The most distinctive feature of this site is a small alanine in a surface loop, with an isoleucine and a threonine just before it and a serine and a glycine just after. The target is the 3D domain-containing protein from Candidatus Liptonbacteria, and the binder is a nanobody. Structures and binding effects alike were computed by models, and none of them was measured in an experiment.

Target sequence: MPRAGRVSVAERYVTITAYSSTPEETDDTPFITASGTHVREGVVAANFLPLGTAVKIPELYGDRLFVVEDRMHERNSDKLDIWMPTKAEAKQFGRQTARIVVIR

Starting binder sequence: QVQLQESGGGLVQAGGSLRLSCAASGSTISDYNMGWYRQAPGKQRELLASIYIGGGTKYADSVKDRFTISRDNAKNTVYLQINSLKPEDTAVYYCNSWLGLRSSGEDRYWGQGTQVTVSS

Computed backbone of the complex, before any changes:
């Protein structure tokens, strides 16, 4: 449990999912994130952190750094979504709950 | 949830300019990526300009020197300034909003459109 009734944005347990993008799944901008950047491995989508925030997911990826560059639908505002190059990879990841650590 | 209403279209002579407006309600536009599209009769809908939550903009090559997208968060409105208009710019112009790359058709919000007609 977090300390004394307060959970900081620095660490929290979240539901983590994965997504990919292709012309068939999105409209005319299948690779441009909400940040205006070209999506690539290491990009995550989240609504509860500012764009540009760096995070780690130690239980799943150790010290690997992810950066929030994209957004999700409002109904998923408590989740983190990892971009992956293919639909098969995203489907294989599935849905997991894990601790994230905000680096900044 | 987001409702979008375009305005500012009309009849204009070639070489003229118009400023299209997209007023939003039901949500704050600074939380959304916004885009302008057009569709002429018998043609596919064409993305013209995008403005992203992070502030960057992108334009279709066909219009990048003549069209400017901007956003006024205080008025909850997105604009498209369309200059040096040509008859081939005649179309219905639509604004649209989305959140991220995973946004499907159900997660995108569209306005009803405003007609721009350019006479020679």
């Amino acid at each position: 449990m977090p300390r004394a009734g307060r959970v900081s944005v620095a660490e929290r347990y979240v539901t983590i999912t994965a997504y990919s993008s292709t012309p068939e799944e999105t409209d005319d901008t299948p690779f441009i994130t909400a940040s205006g950047t070209h999506v690539r491995e290491g990009v995550v989508a989240a609504n509860f952190l500012p764009l540009g925030t760096a995070v780690k997911i130690p239980e799943l990826y150790g010290d690997r750094l992810f950066v929030v560059e994209d957004r999700m639908h409002e109904r998923n505002s408590d989740k983190l979504d990892i971009w992956m190059p293919t639909k098969a990879e995203a489907k294989q990841f599935g849905r997991q709950t894990a601790r994230i650590v905000v680096i900044r | 949830q987001v409702q979008l209403q375009e305005s500012g279209g009309g009849l204009v002579q070639a070489g003229g300019s118009l400023r299209l407006s997209c007023a939003a309600s039901g949500s704050t536009i600074s939380d959304y990526n916004m885009g302008w599209y057009r569709q002429a009769p018998g043609k596919q809908r064409e993305l013209l300009a995008s403005i992203y939550i992070g502030g960057g903009t992108k334009y279709a090559d066909s219009v990048k020197d003549r069209f400017t997208i901007s956003r006024d968060n205080a008025k909850n409105t997105v604009y498209l300034q369309i200059n040096s208009l040509k008859p081939e710019d005649t179309a219905v112009y639509y604004c649209n909003s989305w959140l991220g790359l995973r946004s499907s058709g159900e997660d995108r919000y569209w306005g009803q459109g405003t007609q721009v007609t350019v006479s020679s």

The alanine is target Ala34. In the starting design, binder Asn33, Tyr52 and Ile53 packed against it, and Ile53 and Gly54 formed backbone hydrogen bonds with it. The binder's CDR3 covered the neighboring surface: Leu101 lay over a largely hydrophobic patch that included target Phe31 and Ile32, and Arg102 paired with target Asp81. Binder numbering is sequential along the chain, not an antibody scheme. The starting design was the first current lead.

## Mutant 1: G54D

G54D, in CDR2, was predicted to be strongly damaging, and the starting design stayed the current lead. Gly54 had formed a backbone hydrogen bond with target Ala34. With Asp54, the model found no reliable placement for the binder, so no new contacts can be read. A negative charge where there had been no side chain may suit this spot poorly.

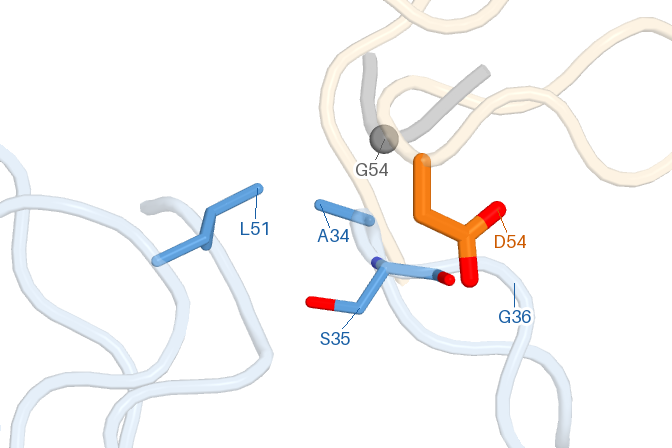
Close-up of G54D, with the old side chain in gray, the new one in orange, and target residues Ala34, Ser35, Gly36 and Leu51 in blue. These views use one predicted model apiece and draw its polar contacts as dashes; some don't hold up in repeat predictions, and the text doesn't count them.

## Mutant 2: R108P

R108P, near the end of CDR3, was far less likely to bind than the current lead, by the model, and was not kept. Arg108 had made only marginal contact with target Asp27, so lost contacts hardly explain the size of the drop. Proline restricts the backbone, which may have disturbed the loop; the modelled complex was no longer dependable.

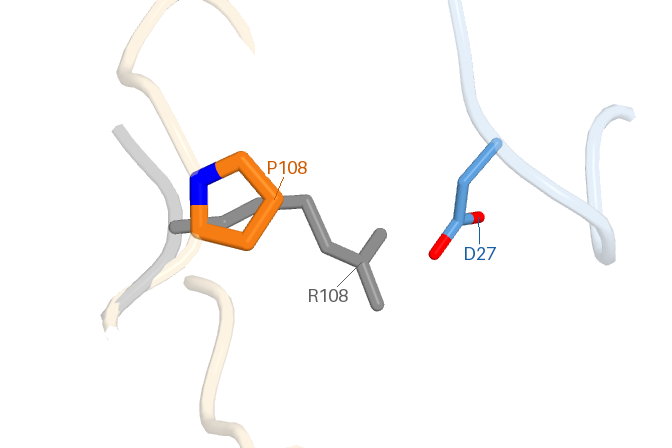
Close-up of R108P, laid onto the earlier design's pose, near target Asp27.

## Mutant 3: L101A

L101A, in CDR3, outperformed the current lead by a wide margin in silico and became the new lead. Leu101 had packed across target Tyr19, Pro30, Phe31, Ile32, Thr33, Val39 and Asp70. Ala101 kept only the packing on Phe31 and the backbone hydrogen bond to Asp70, but added a backbone hydrogen bond with Ile32. The binder also shifted: the Asn33 side chain now bonded to the backbone of target Thr33, while Tyr37 and Leu47 packed on Asp27. The smaller side chain may have allowed this closer fit around the loop.

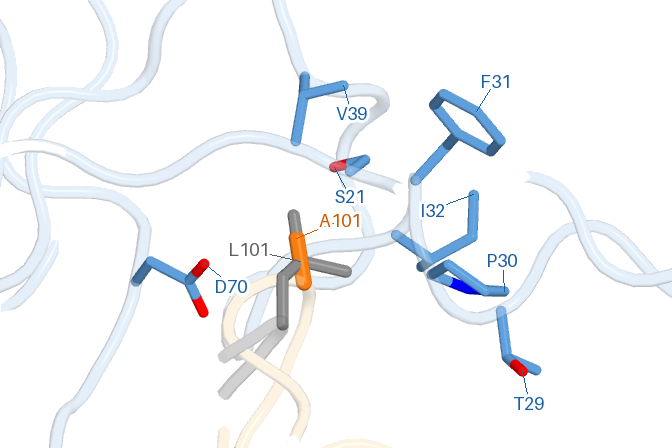
Close-up of L101A, with target residues including Pro30, Phe31, Ile32 and Asp70.

## Mutant 4: G54T

G54T, tested on the L101A lead, underperformed in silico and was dropped. Thr54 packed on target Ser35, but the backbone hydrogen bonds that Gly54 and Ile53 had formed with Ala34 both disappeared. The new packing probably did not make up for that lost pairing.

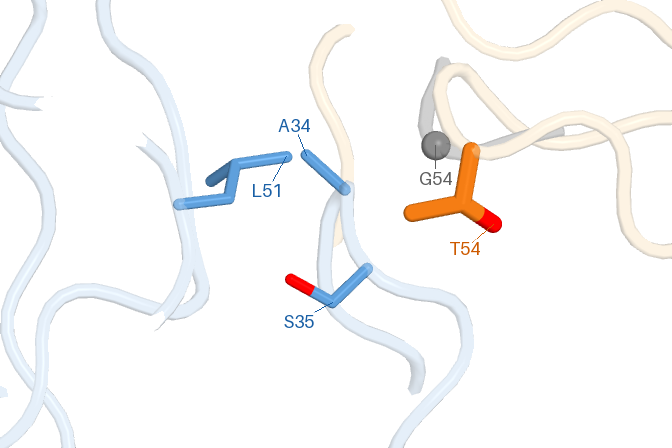
Close-up of G54T on the L101A background, with target residues Ala34, Ser35 and Leu51.

## Mutant 5: N33P

With N33P, in CDR1, predicted affinity decreased, and the current lead was unchanged. The Asn33 side chain had bonded to the backbone of target Thr33; Pro33 packed on Ala34 instead. Elsewhere, Trp98 bonded to the backbone of Ile32 and Arg108 formed a salt bridge with Asp27, but Gly54 lost its backbone bond with Ala34. A likely cost is that proline has no polar side chain to replace asparagine's hydrogen bond.

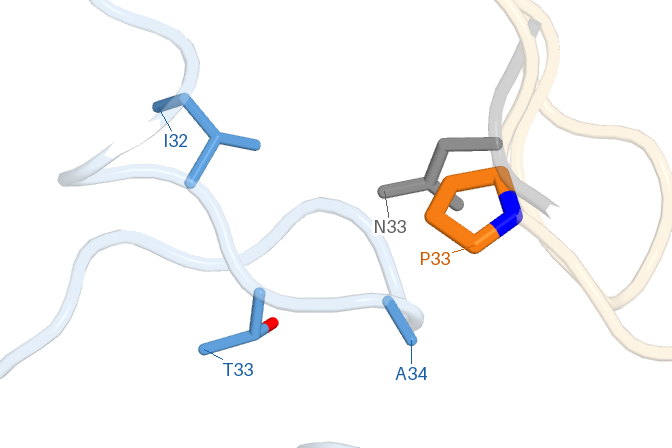
Close-up of N33P on the L101A background, with target residues Ile32, Thr33 and Ala34.

## Mutant 6: S103Y

S103Y, in CDR3, was predicted to be advantageous and was carried forward, so the current lead now held L101A + S103Y. Ser103 had made no steady contact with the target, whereas Tyr103 packed on Pro30. An aromatic ring commonly packs well against proline, which may explain the gain. Leu47 lost its packing on Asp27.

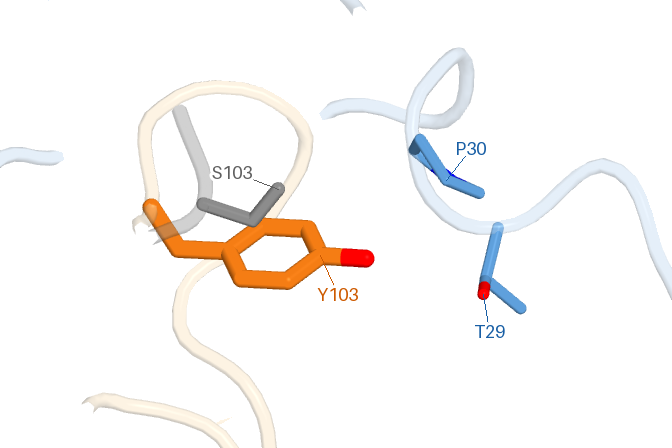
Close-up of S103Y, with target residues Thr29 and Pro30.

## Mutant 7: G54T

G54T was tried again, now beside Tyr103, and the modelled interface deteriorated sharply; Gly54 was retained. Thr54 packed on target Ser35 and its side chain bonded to that residue's backbone. As before, the backbone bonds from positions 53 and 54 to Ala34 were lost, and this is again the likeliest cost.

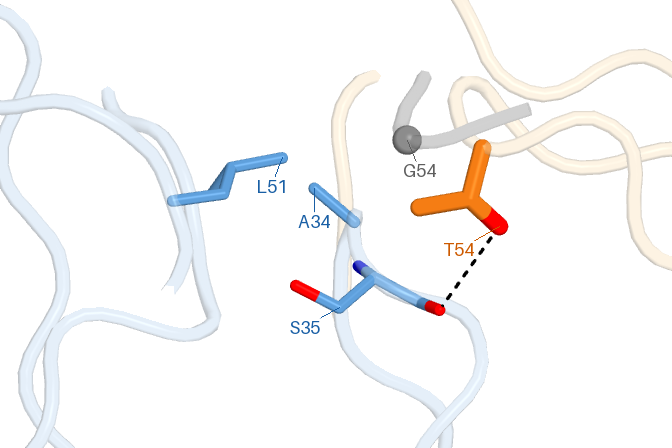
Close-up of G54T on the L101A + S103Y background, with target residues Ala34, Ser35 and Leu51.

## Mutant 8: N33P

N33P also returned on the new background, where it was predicted to be severely damaging and was rejected. Pro33 again packed on target Ala34 at the expense of the side-chain bond to Thr33. The binder shifted, Gly54 lost its backbone bond with Ala34, and Ala101 came away from Phe31. New contacts, including one from Trp98 to the backbone of Ile32, did not compensate in the model. The missing polar group of asparagine remains a plausible cause.

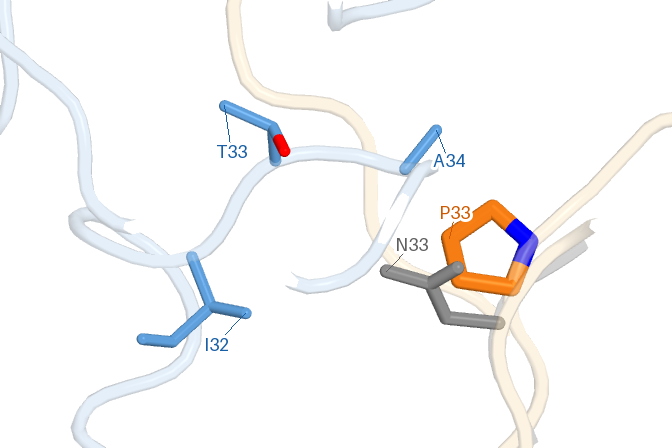
Close-up of N33P on the L101A + S103Y background, with target residues Ile32, Thr33 and Ala34.

## Mutant 9: Y103N

Y103N was less likely to bind than the current lead, by the model, so Tyr103 stayed. Asn103 exchanged the packing on target Pro30 for packing and a hydrogen bond on Thr29. Asn33 lost its bond to Thr33, and Ala101 its packing on Phe31. Asparagine lacks the aromatic surface that tyrosine had offered to Pro30, which may account for the loss.

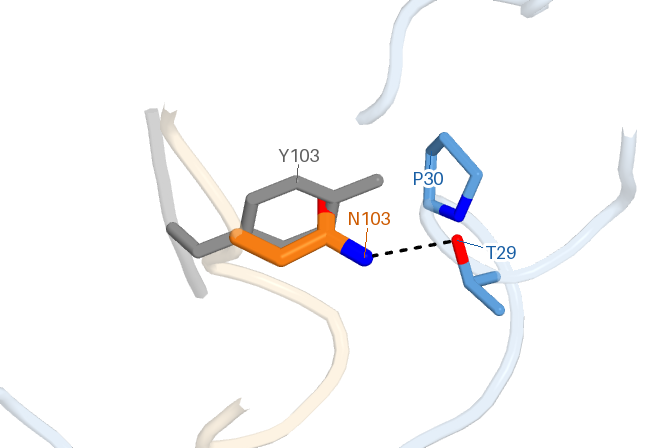
Close-up of Y103N, with target residues Thr29 and Pro30.

## Mutant 10: Y52L

Y52L, in CDR2, fell far below the current lead in predicted affinity and was discarded. Tyr52 had packed on target Ile32 and Gly36; Leu52 kept no steady contact. The hydrogen bonds from Asn33 to Thr33 and from Ile53 and Gly54 to Ala34 vanished as well. Leucine is smaller and has no aromatic ring, so it probably could not fill tyrosine's place.

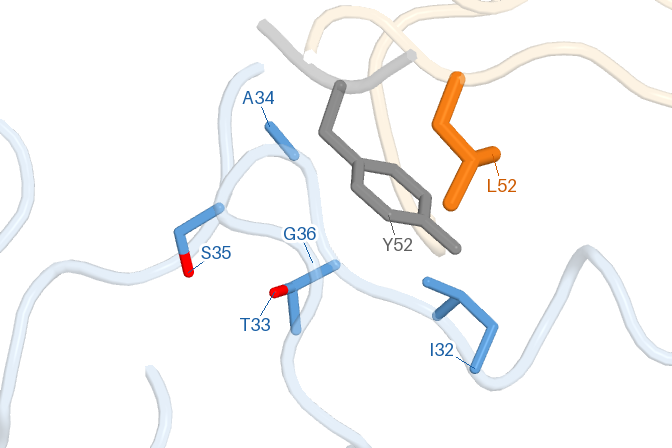
Close-up of Y52L, with target residues Ile32, Thr33, Ala34, Ser35 and Gly36.

## Mutant 11: Y52Q + L99K + G100T + R102N

This mutant combined Y52Q in CDR2 with L99K, G100T and R102N in CDR3. It was predicted to be highly damaging, and none of the four was kept. Gln52 and Lys99 made only glancing contact, whereas Tyr52 had packed on target Ile32 and Gly36, and Leu99 on His73. Thr100 gained hydrogen bonds to Asp70 and the backbone of Arg71. Asn102 still packed on Tyr19 but, being uncharged, could not keep arginine's salt bridge with Asp81. That loss is a reasonable suspect, though the mutations were not separated.

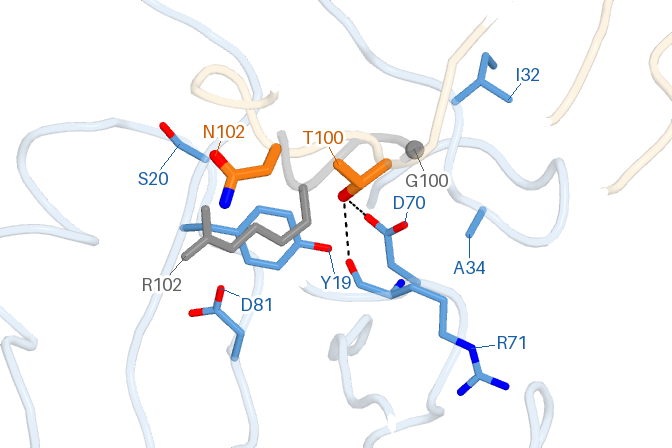
Close-up of R102N and G100T, with target residues including Tyr19, Asp70, Arg71 and Asp81.

## Mutant 12: Y32L + N33P + G54T + G56I

Here Y32L and N33P in CDR1 were joined with G54T and G56I in CDR2. The modelled interface improved, and all four mutations entered the current lead beside L101A + S103Y. Position 32 made no steady contact before or after. Pro33 packed on target Ala34, and Thr54 packed on Ser35 and bonded to its backbone. Ile56 packed on Gly36, where Gly56 had touched nothing steadily. Tyr52 also reached Ala34, and Ile53 reached Leu51. The backbone bond from Ile53 to Ala34 survived this time, which may be why Thr54 was acceptable here. The gain belongs to the set, since no single mutation was isolated.

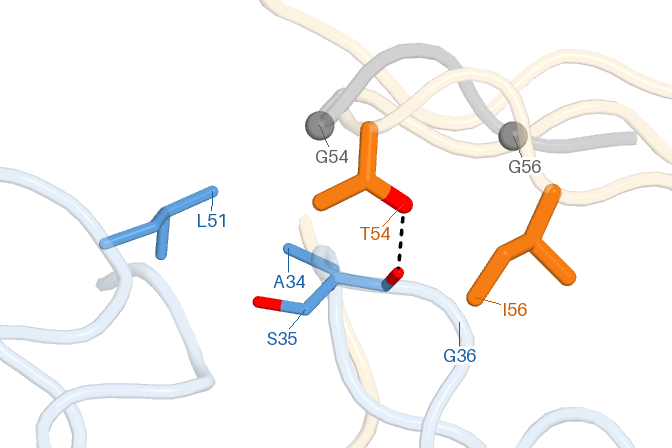
Close-up of G54T and G56I, with target residues Ala34, Ser35, Gly36 and Leu51.

## Mutant 13: K58G

K58G, at the end of CDR2, underperformed the current lead in silico, and Lys58 remained. Lys58 had packed on target Ile32, and Gly58, with no side chain, could not. A new salt bridge between Arg108 and Asp27 did not offset the change in the prediction.

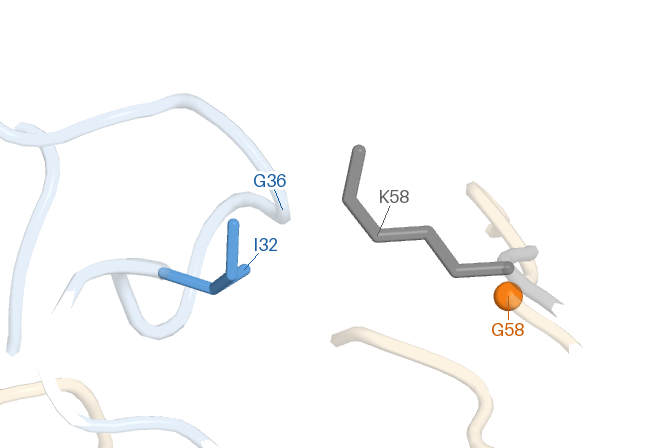
Close-up of K58G, with target residues Ile32 and Gly36.

## Mutant 14: Y52F + L99I + A101L + Y103S

Y52F, in CDR2, was combined with L99I, A101L and Y103S in CDR3. The mutant was far less likely to bind, by the model, and the lead did not change. Before mutation, Tyr52 packed on target residues from Ile32 to Gly36, Leu99 packed on His73, and Ala101 made a backbone bond to Asp70; Tyr103 no longer had a steady contact. The model gave no trustworthy arrangement afterward, so the contacts cannot show which change mattered.

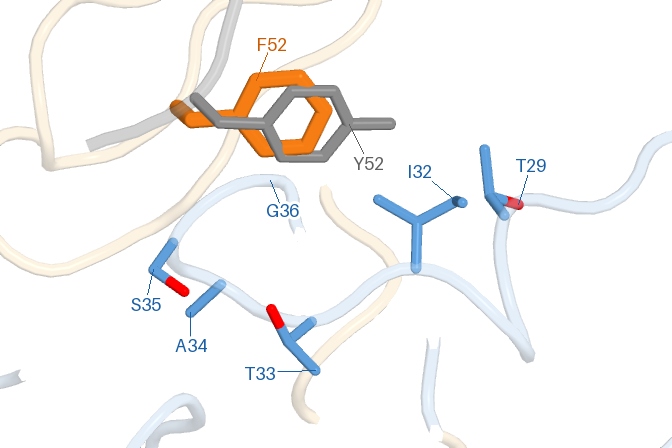
Close-up of Y52F, with target residues including Ile32, Ala34, Ser35 and Gly36.

## Mutant 15: K58V

K58V was predicted to be damaging, and Lys58 was again retained. Val58 lost the packing on target Ile32, while the hydrogen bond from Tyr37 moved from Asp27 to Asp28. Valine is shorter than lysine and probably cannot reach Ile32.

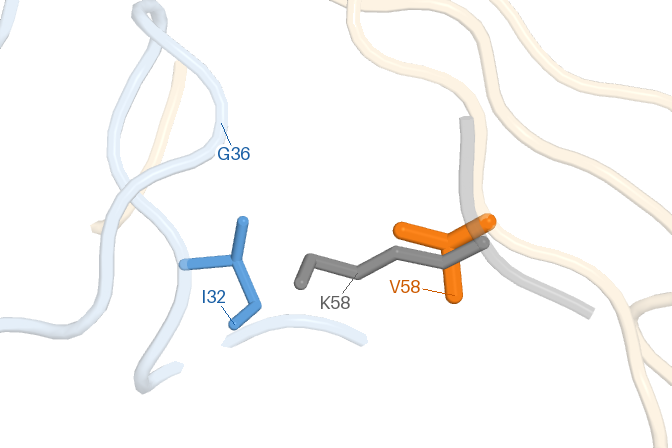
Close-up of K58V, with target residues Ile32 and Gly36.

## Mutant 16: L99F

L99F, in CDR3, was predicted to be tolerated, with essentially no change in affinity, and the lead kept Leu99. Leu99 had packed on target His73; Phe99 packed on His73 and Met72. Both side chains are hydrophobic, which may be enough here.

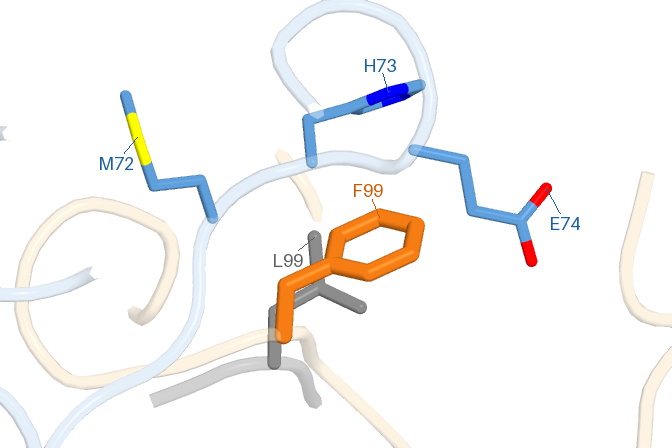
Close-up of L99F, with target residues Met72, His73 and Glu74.

## Mutant 17: G105S

G105S, also in CDR3, left the prediction practically level with the current lead, which was not replaced. Neither Gly105 nor Ser105 held a steady target contact, consistent with the neutral result.

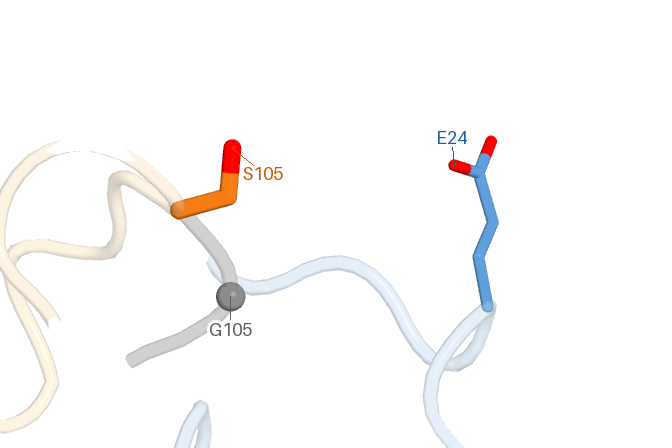
Close-up of G105S, near target Glu24.

## Mutant 18: Y52R + I53A + A101E + R108Y

Y52R and I53A in CDR2 were paired with A101E and R108Y in CDR3. Predicted affinity decreased greatly, and the mutant was rejected. The lead had used Tyr52 and Ile53 around target Ala34, Ala101 at Asp70, and Arg108 in a hydrogen bond to Thr29. No credible placement emerged for the mutant. Glu101 would put a negative charge near Asp70, a possible problem, but the four effects cannot be separated.

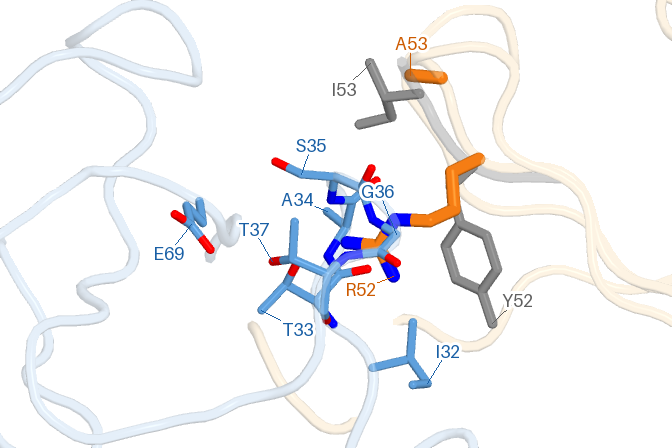
Close-up of Y52R and I53A, laid onto the earlier design's pose, with target residues including Ile32, Ala34, Ser35 and Gly36.

## Final design

The best design overall was the lead from mutant 12, carrying Y32L + N33P + G54T + G56I + L101A + S103Y. It was predicted to bind far better than the starting design, and its modelled interface was confident.

Final binder sequence: QVQLQESGGGLVQAGGSLRLSCAASGSTISDLPMGWYRQAPGKQRELLASIYITGITKYADSVKDRFTISRDNAKNTVYLQINSLKPEDTAVYYCNSWLGARYSGEDRYWGQGTQVTVSS

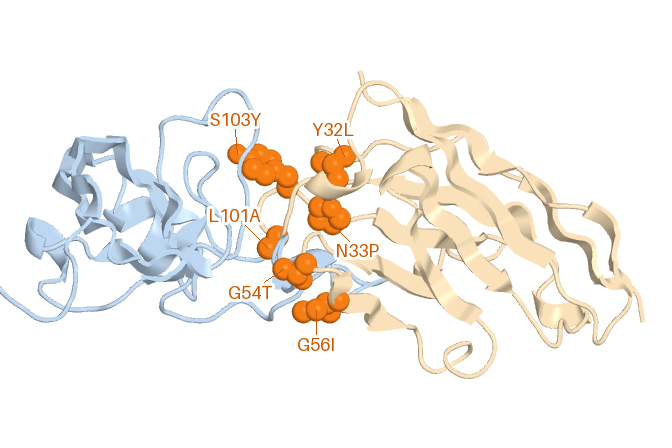
The whole final complex, with the target in pale blue, the binder in pale orange, and side chains that differ from the start shown as orange spheres.

## What this target wants from a binder

The predictions favor a CDR2 that follows the target loop from Ile32 to Gly36. Position 52 wants tyrosine: leucine alone was strongly unfavorable, while glutamine, phenylalanine and arginine appeared only in failed combinations. Ile53 should keep its backbone bond with Ala34. Lys58 should stay long enough to cover Ile32, as glycine and valine both fell short.

Positions 33 and 54 depend on context. Proline and threonine there were each unfavorable alone, yet were accepted together with Y32L and G56I. Aspartate at 54 is best avoided.

In CDR3, a small alanine at 101 was strongly favored over leucine. Position 99 accepts leucine or phenylalanine against His73. Arg102 is worth keeping for its salt bridge with Asp81, although its loss was tested only in company. Tyrosine at 103 was favored over serine and asparagine when introduced, though its contact with Pro30 did not persist in the final design. Proline at 108 should be avoided, and position 105 appears permissive.